# Mutating a nanobody against primosomal replication protein N

An arginine on a short helix was the most distinctive residue of this site on primosomal replication protein N from Saezia sanguinis, offering a positive charge beside an exposed leucine. The binder was a nanobody of 114 residues. All structures and outcomes here were computed, with each mutation's effect inferred from modelling and never measured.

Target sequence: MNAIDTIGPGQGVNQCHLQARIESLGSDRYTPAGILALDLVLAHQSSQMELGSSRQVVLSIKAVAFGEVAQKLRLADMQSVYVFDGFLASRGRTQQVILHISDFQSV

Starting nanobody: QVQLVESGGGLVQAGGSLRLSCAASGSTSGINVMGWYRQAPGKQRELVAAIARDGDTEYADSVKGRFTLSRDNAKNTVYLQMNSLKPEDTAVYYCNVRIGYDYWGQGTQVTVSS

In silico complex, binder last:
Amino acid sequence: MNAIDTIGPGQGVNQCHLQARIESLGSDRYTPAGILALDLVLAHQSSQMELGSSRQVVLSIKAVAFGEVAQKLRLADMQSVYVFDGFLASRGRTQQVILHISDFQSV
Amino acid sequence: QVQLVESGGGLVQAGGSLRLSCAASGSTSGINVMGWYRQAPGKQRELVAAIARDGDTEYADSVKGRFTLSRDNAKNTVYLQMNSLKPEDTAVYYCNVRIGYDYWGQGTQVTVSS
């Protein structure tokens, strides 16, 4: 298996691991198939090393969860910090980035 | 906006029971999640139980099997039945409603004596 074959354009890596708290939760929504969908805003801060210097990072990012993950998240303690796993995508035809949450776990 | 009225706290002996209630009024049409948190002296506020509009419910491990949360959607009221109370359950209990962000009641004291 060649490295080129594993990272070709159609197989691109898109994995996000983000430590954050839940800043806000939207109302329950349902897809046409009846699956629970939940919109979130996640708040992150960290200290990152860049070119040998420490940099403070603060961000808010919109996120979405579906199904069982959404069911767990809507009841989650918003004061707690979690690691969110998922992938990044554009929202529709906009340039707005949204995190699709596949899983989360307590820190 | 949203007003929360808690009731049912008090002093009880270990092994006893209390029932807390919290009624939400005002701008209540957006309430998705209701529940209870508690804060003991010197500790951080912690989740006790939360319930979604459809009845999906979550409990802290420390209260599972002893506490039962229920909700009356028509009255925007949530009830916490607390059985087999322990001194460790002593805390101020805060009603919580979630409309995007968390909103809090003023708290009701629960004291469990040995």

Numbering ran sequentially along each chain, without an antibody scheme. Initially, the binder's Asp54 and Asp56 in CDR2 formed salt bridges with target Arg74, while its Val33, Ala50 and Glu58 lay against target Leu75. CDR3 covered target Ser24, Leu25 and Met78. Each variant was compared with the working design, the best up to that point.

## Aspartate at 52, asparagine at 56

Aspartate in place of Ala52 and asparagine in place of Asp56, both in CDR2, were expected to lower affinity sharply. Ala52 had rested against target Arg74, and Asp56 had paired with its charge. No reliable pose emerged, suggesting that the relocated carboxylate could not stand in for the original.

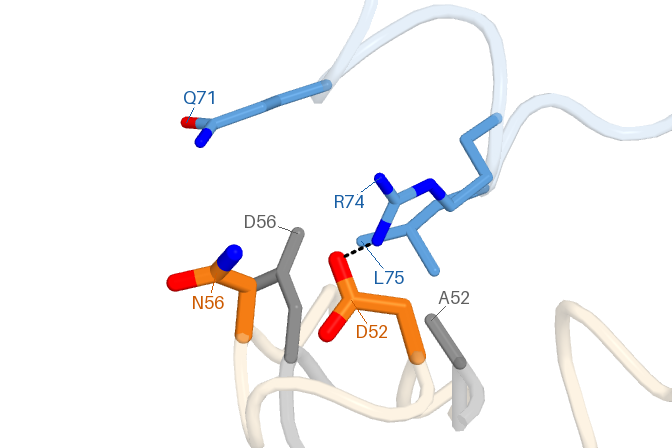
Aspartate at 52 and asparagine at 56 near target Gln71, Arg74 and Leu75, with old side chains gray, new ones orange and target residues blue. Each close-up shows one of several predicted models, with close polar atoms joined by dashes; the discussion ignores those that don't recur across predictions.

## Glutamine at 32, arginine at 100

For predicted binding, glutamine in place of Asn32 and arginine in place of Gly100 were beneficial. In CDR1, Asn32 had only grazed target Asp28; the longer glutamine hydrogen-bonded to that residue's backbone and lay against target Ser27. In CDR3, arginine kept glycine's backbone hydrogen bond with target Leu25. Extra reach at 32 plausibly helped, and both mutations entered the working design.

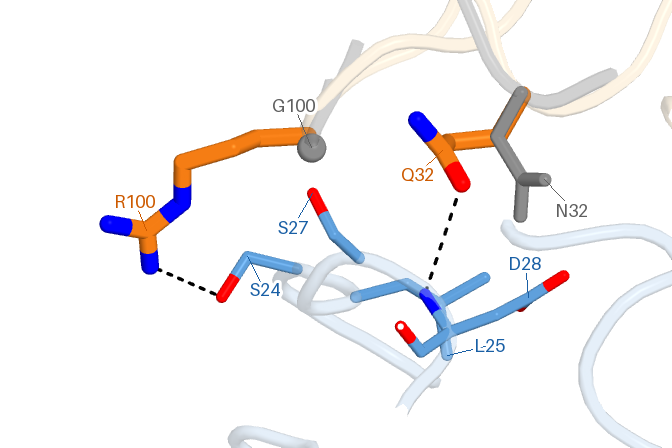
Glutamine at 32 and arginine at 100 with target Ser24, Leu25, Ser27 and Asp28.

## Lysine at 58, glutamine at 102

The variant with lysine in place of Glu58 and glutamine in place of Asp102 was predicted to gain affinity. Lysine in CDR2 still rested on target Leu75. Glutamine in CDR3 settled onto target Met78, which aspartate had only brushed, and hydrogen-bonded to target Gln79. The binder's framework Tyr37 and Leu47 gained contacts along target Asp77 to Gln79, although its Arg98 lost backbone hydrogen bonds. Shedding negative charge near target Asp77 may have helped. Both mutations were kept.

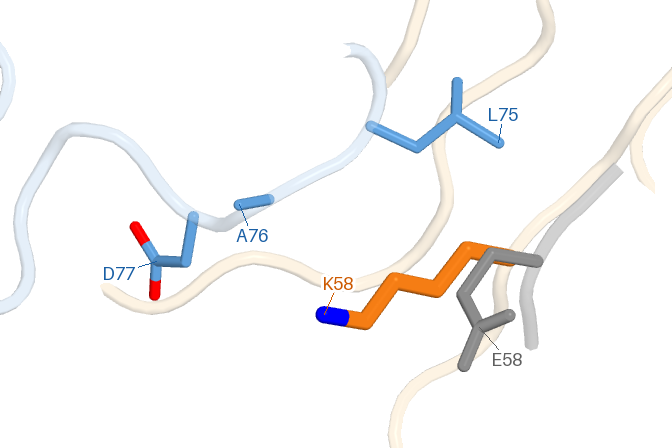
Lysine at 58 beside target Leu75, Ala76 and Asp77.

## Phenylalanine at 33, isoleucine at 52

Phenylalanine in place of Val33 and isoleucine in place of Ala52 were expected to reduce affinity greatly. Valine had sat against target Leu75, with alanine just reaching it and Arg74. The variant could not be placed with confidence, perhaps because the helix left no room for larger side chains.

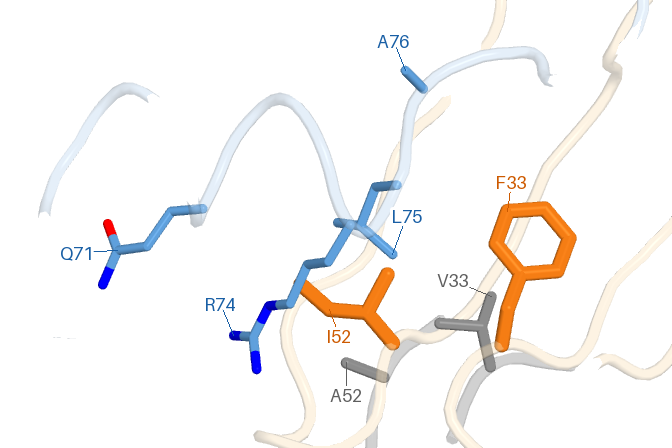
Phenylalanine at 33 and isoleucine at 52, laid onto the earlier pose, with target Gln71, Arg74, Leu75 and Ala76.

## Phenylalanine at 51, methionine at 57

For modelled binding, phenylalanine in place of Ile51 and methionine in place of Thr57 were very harmful. The original CDR2 residues had skimmed target Leu75, and neither replacement held a steady contact. Framework contacts along target Asp77 to Gln79 disappeared while hydrogen bonds formed elsewhere, suggesting that the added bulk shifted the binder.

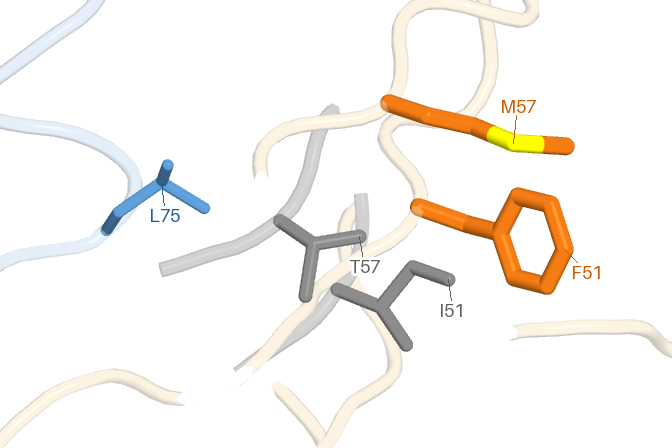
Phenylalanine at 51 and methionine at 57 near target Leu75.

## Glutamine at 54, phenylalanine at 98

The variant with glutamine in place of Asp54 and phenylalanine in place of Arg98 was predicted to lose much affinity. It had no dependable pose. Neutral glutamine could not reproduce the salt bridge to target Arg74, and a rigid ring may have fitted poorly where CDR3's flexible arginine had lain across target Leu25 and Met78.

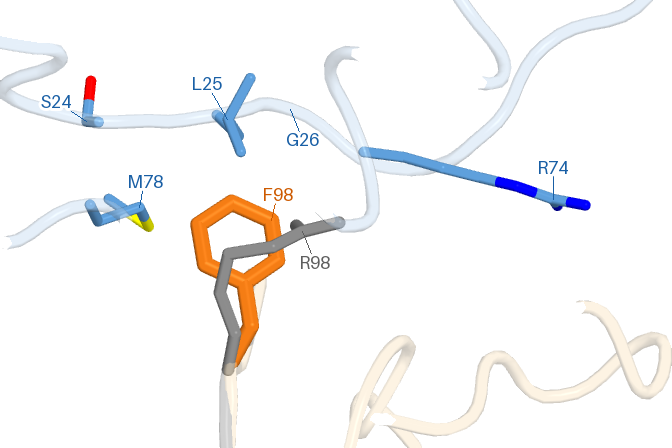
Phenylalanine at 98, laid onto the earlier pose, with target Ser24, Leu25, Gly26, Arg74 and Met78.

## Glutamine at 52, valine at 98

Glutamine in place of Ala52 and valine in place of Arg98 were expected to weaken binding severely. The pose was again uncertain. Valine probably lacked the reach to span target Leu25 and Met78, while glutamine may have crowded target Arg74.

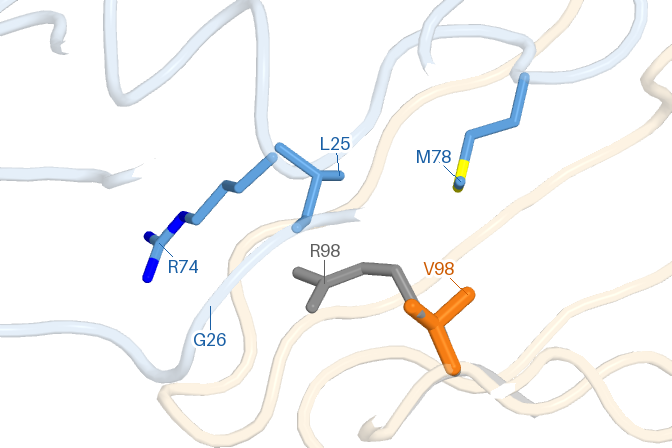
Valine at 98, laid onto the earlier pose, with target Leu25, Gly26, Arg74 and Met78.

## Tyrosine at 32, valine at 56

For predicted binding, tyrosine in place of Gln32 and valine in place of Asp56 were highly damaging. No convincing complex formed. The mutations removed both the amide that had bonded to the backbone of target Asp28 and a charge partner for target Arg74; either loss could have mattered.

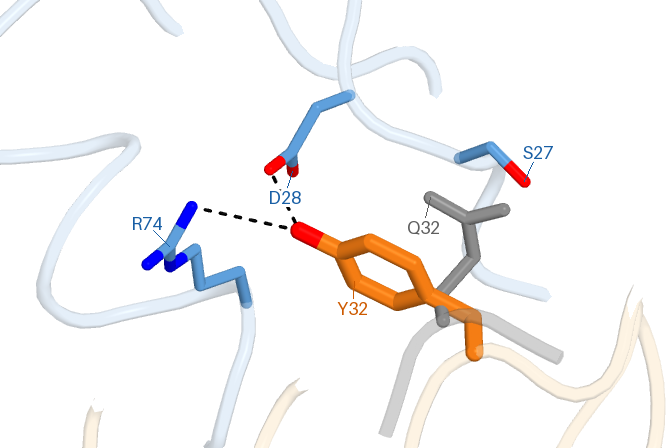
Tyrosine at 32 with target Ser27, Asp28 and Arg74.

## Arginine at 56, leucine at 101

The variant with arginine in place of Asp56 and leucine in place of Tyr101 was predicted to lose affinity heavily. Its position on the target was unresolved. Arginine put a positive charge where aspartate had paired with target Arg74, making repulsion a likely cause. CDR3 also gave up the ring that had rested on target Ser24.

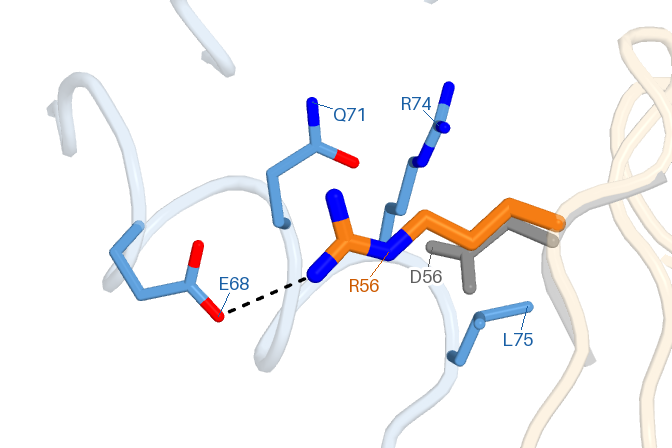
Arginine at 56 with target Glu68, Gln71, Arg74 and Leu75.

## Asparagine at 32, aspartate at 102

Asparagine in place of Gln32 and aspartate in place of Gln102, both returns to starting residues, were expected to lower affinity substantially. Asparagine hydrogen-bonded to target Asp28 but no longer lay on Ser27. Aspartate stayed against target Met78 but lost the bond to Gln79, and the binder's Tyr37 let go of both. The binder's Arg98 regained backbone bonds, but these apparently did not make up for the shorter side chains.

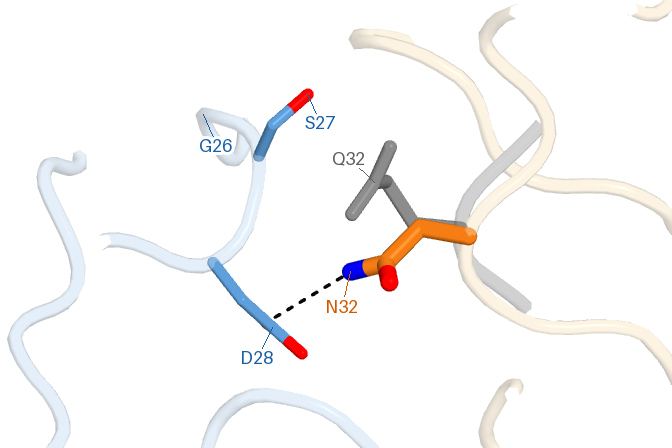
Asparagine at 32 beside target Gly26, Ser27 and Asp28.

## Serine at 56, valine at 99

For computed binding, serine in place of Asp56 and valine in place of Ile99 were harmful. Serine reduced the salt bridge with target Arg74 to a hydrogen bond and lost the packing on Leu75. Position 99 in CDR3 only grazed target Leu25 either way, so the change at 56 seemed the likelier cause.

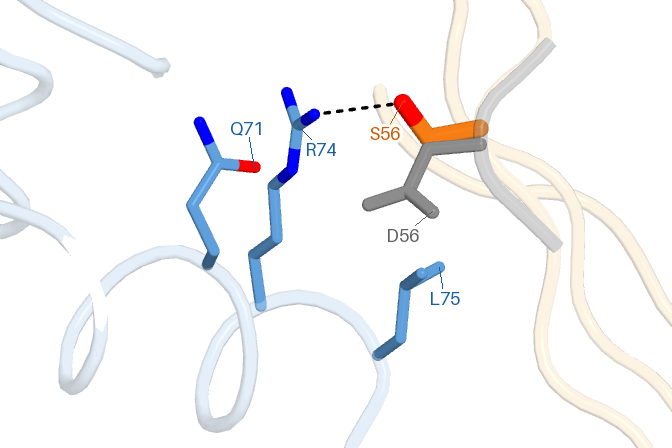
Serine at 56 with target Gln71, Arg74 and Leu75.

## Methionine at 98, tyrosine at 102

The variant with methionine in place of Arg98 and tyrosine in place of Gln102 was predicted to suffer a large loss of affinity. Both original residues had lain against target Met78, and no trustworthy pose remained. Methionine was long and flexible but lacked arginine's charge and hydrogen-bond donors, which may have mattered.

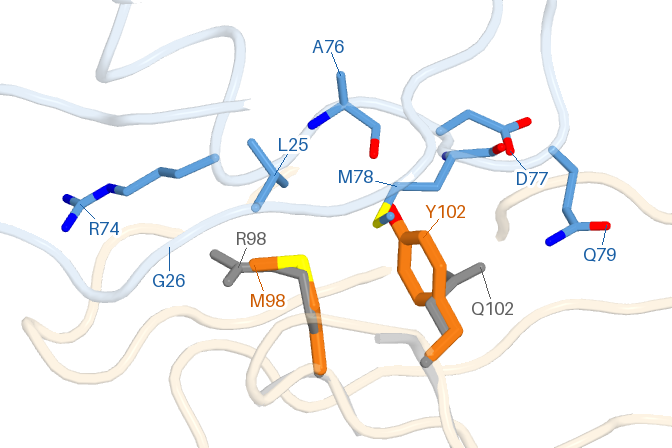
Methionine at 98 and tyrosine at 102, laid onto the earlier pose, with target Leu25, Gly26, Arg74 and Ala76 to Gln79.

## Leucine at 58, histidine at 100

Leucine in place of Lys58 and histidine in place of Arg100 were expected to lower affinity. Leucine still rested on target Leu75. Histidine kept the backbone pairing with target Leu25, added a hydrogen bond there, and traded packing on Ser24 for Gly26. These contacts did not explain the decline, though both mutations removed positive charge.

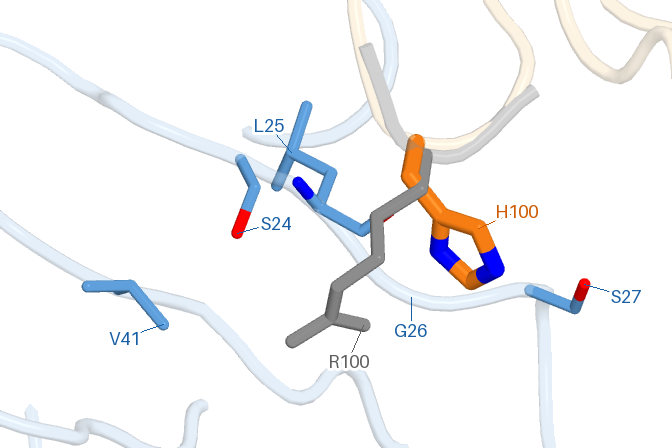
Histidine at 100 with target Ser24 to Ser27 and Val41.

## Threonine at 101, tyrosine at 102

For predicted binding, threonine in place of Tyr101 and tyrosine in place of Gln102 were beneficial. Threonine only brushed target Glu23, Ser24 and Met78. The new tyrosine lay across target Met78 and Gln79 and hydrogen-bonded to the backbone of Ala76 and Met78. The binder's Ala52 and Arg98 engaged target Arg74, while some framework contacts lapsed.

Tyrosine at 102 had fared badly alongside methionine at 98, so it may have needed Arg98, a smaller neighbor at 101, or both. The two mutations joined the working design.

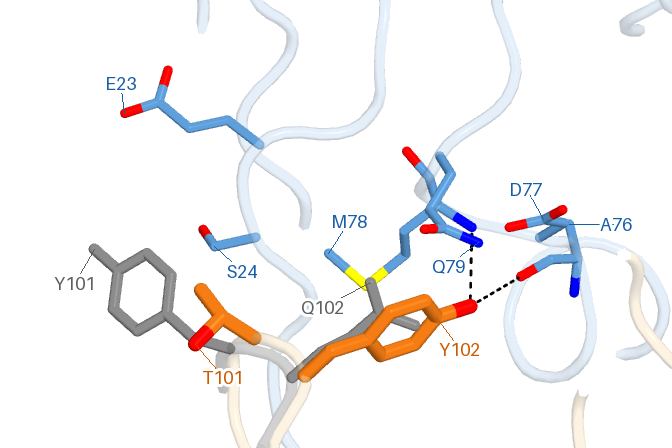
Threonine at 101 and tyrosine at 102 with target Glu23, Ser24 and Ala76 to Gln79.

## Isoleucine at 57, methionine at 99

The variant with isoleucine in place of Thr57 and methionine in place of Ile99 was predicted to lose affinity. Before and after, these positions made only glancing contact with target Leu75 and Leu25, respectively, leaving the loss unexplained.

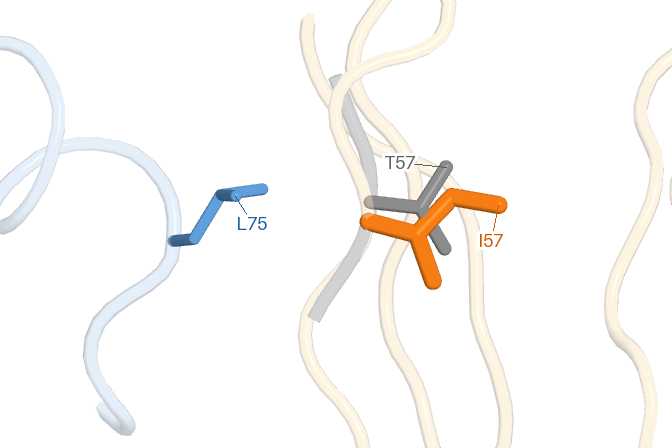
Isoleucine at 57 near target Leu75.

## Alanine at 57, aspartate at 101

Alanine in place of Thr57 and aspartate in place of Thr101 were expected to weaken binding. Alanine still skimmed target Leu75, but the binder's neighboring Asp56 stopped packing there. The new aspartate sat near target Glu23, where like charges may have repelled.

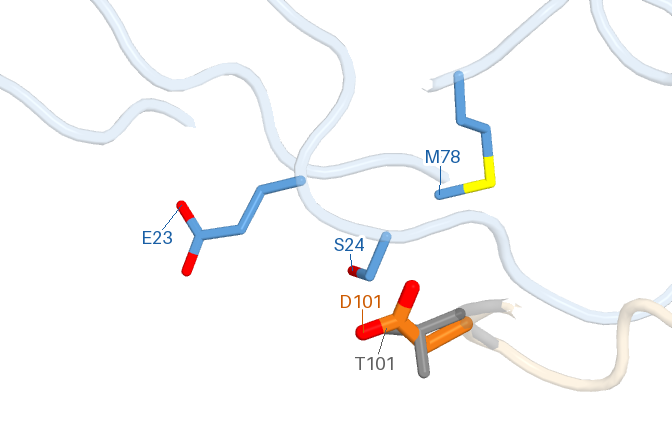
Aspartate at 101 with target Glu23, Ser24 and Met78.

## The design and its target

The best design carried Gln32, Lys58, Arg100, Thr101 and Tyr102. Its predicted binding was far better than the starting nanobody's, although the modelled interface was only moderately certain.

Final nanobody: QVQLVESGGGLVQAGGSLRLSCAASGSTSGIQVMGWYRQAPGKQRELVAAIARDGDTKYADSVKGRFTLSRDNAKNTVYLQMNSLKPEDTAVYYCNVRIRTYYWGQGTQVTVSS

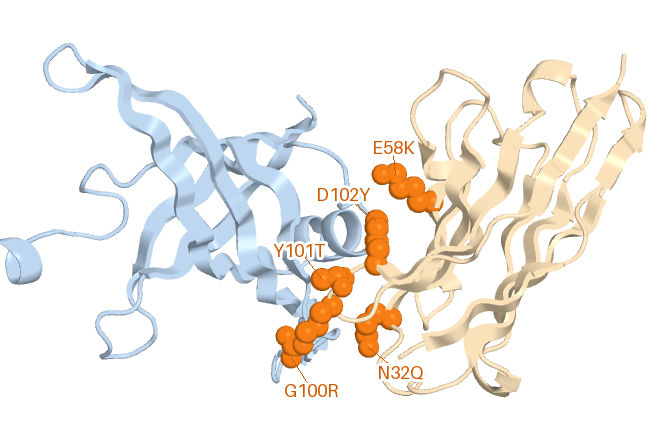
The final complex, with the target pale blue, the binder pale orange and side chains that differ from the start as orange spheres.

Because mutations came in pairs, preferences at single positions remained inferences. Around the target's helix, the predictions favored aspartates at binder positions 54 and 56 for Arg74, compact side chains at 33 and 52, and lysine at 58 against Leu75. In CDR3, they favored arginine at 98 across target Leu25 and Met78, and arginine at 100 with its backbone paired to Leu25. Tyrosine at 102, beside a small neutral residue at 101, suited the target's Ala76 to Gln79 loop, which the framework's Tyr37 and Trp104 also touched. Glutamine at 32 had the reach for target Ser27 and Asp28.

The predictions argued against removing the acids facing target Arg74, replacing the binder's Arg98, adding bulk at 33, 51 or 52, or placing acids at 101 or 102. Even the binder's lightly contacting Thr57 and Ile99 were best left alone.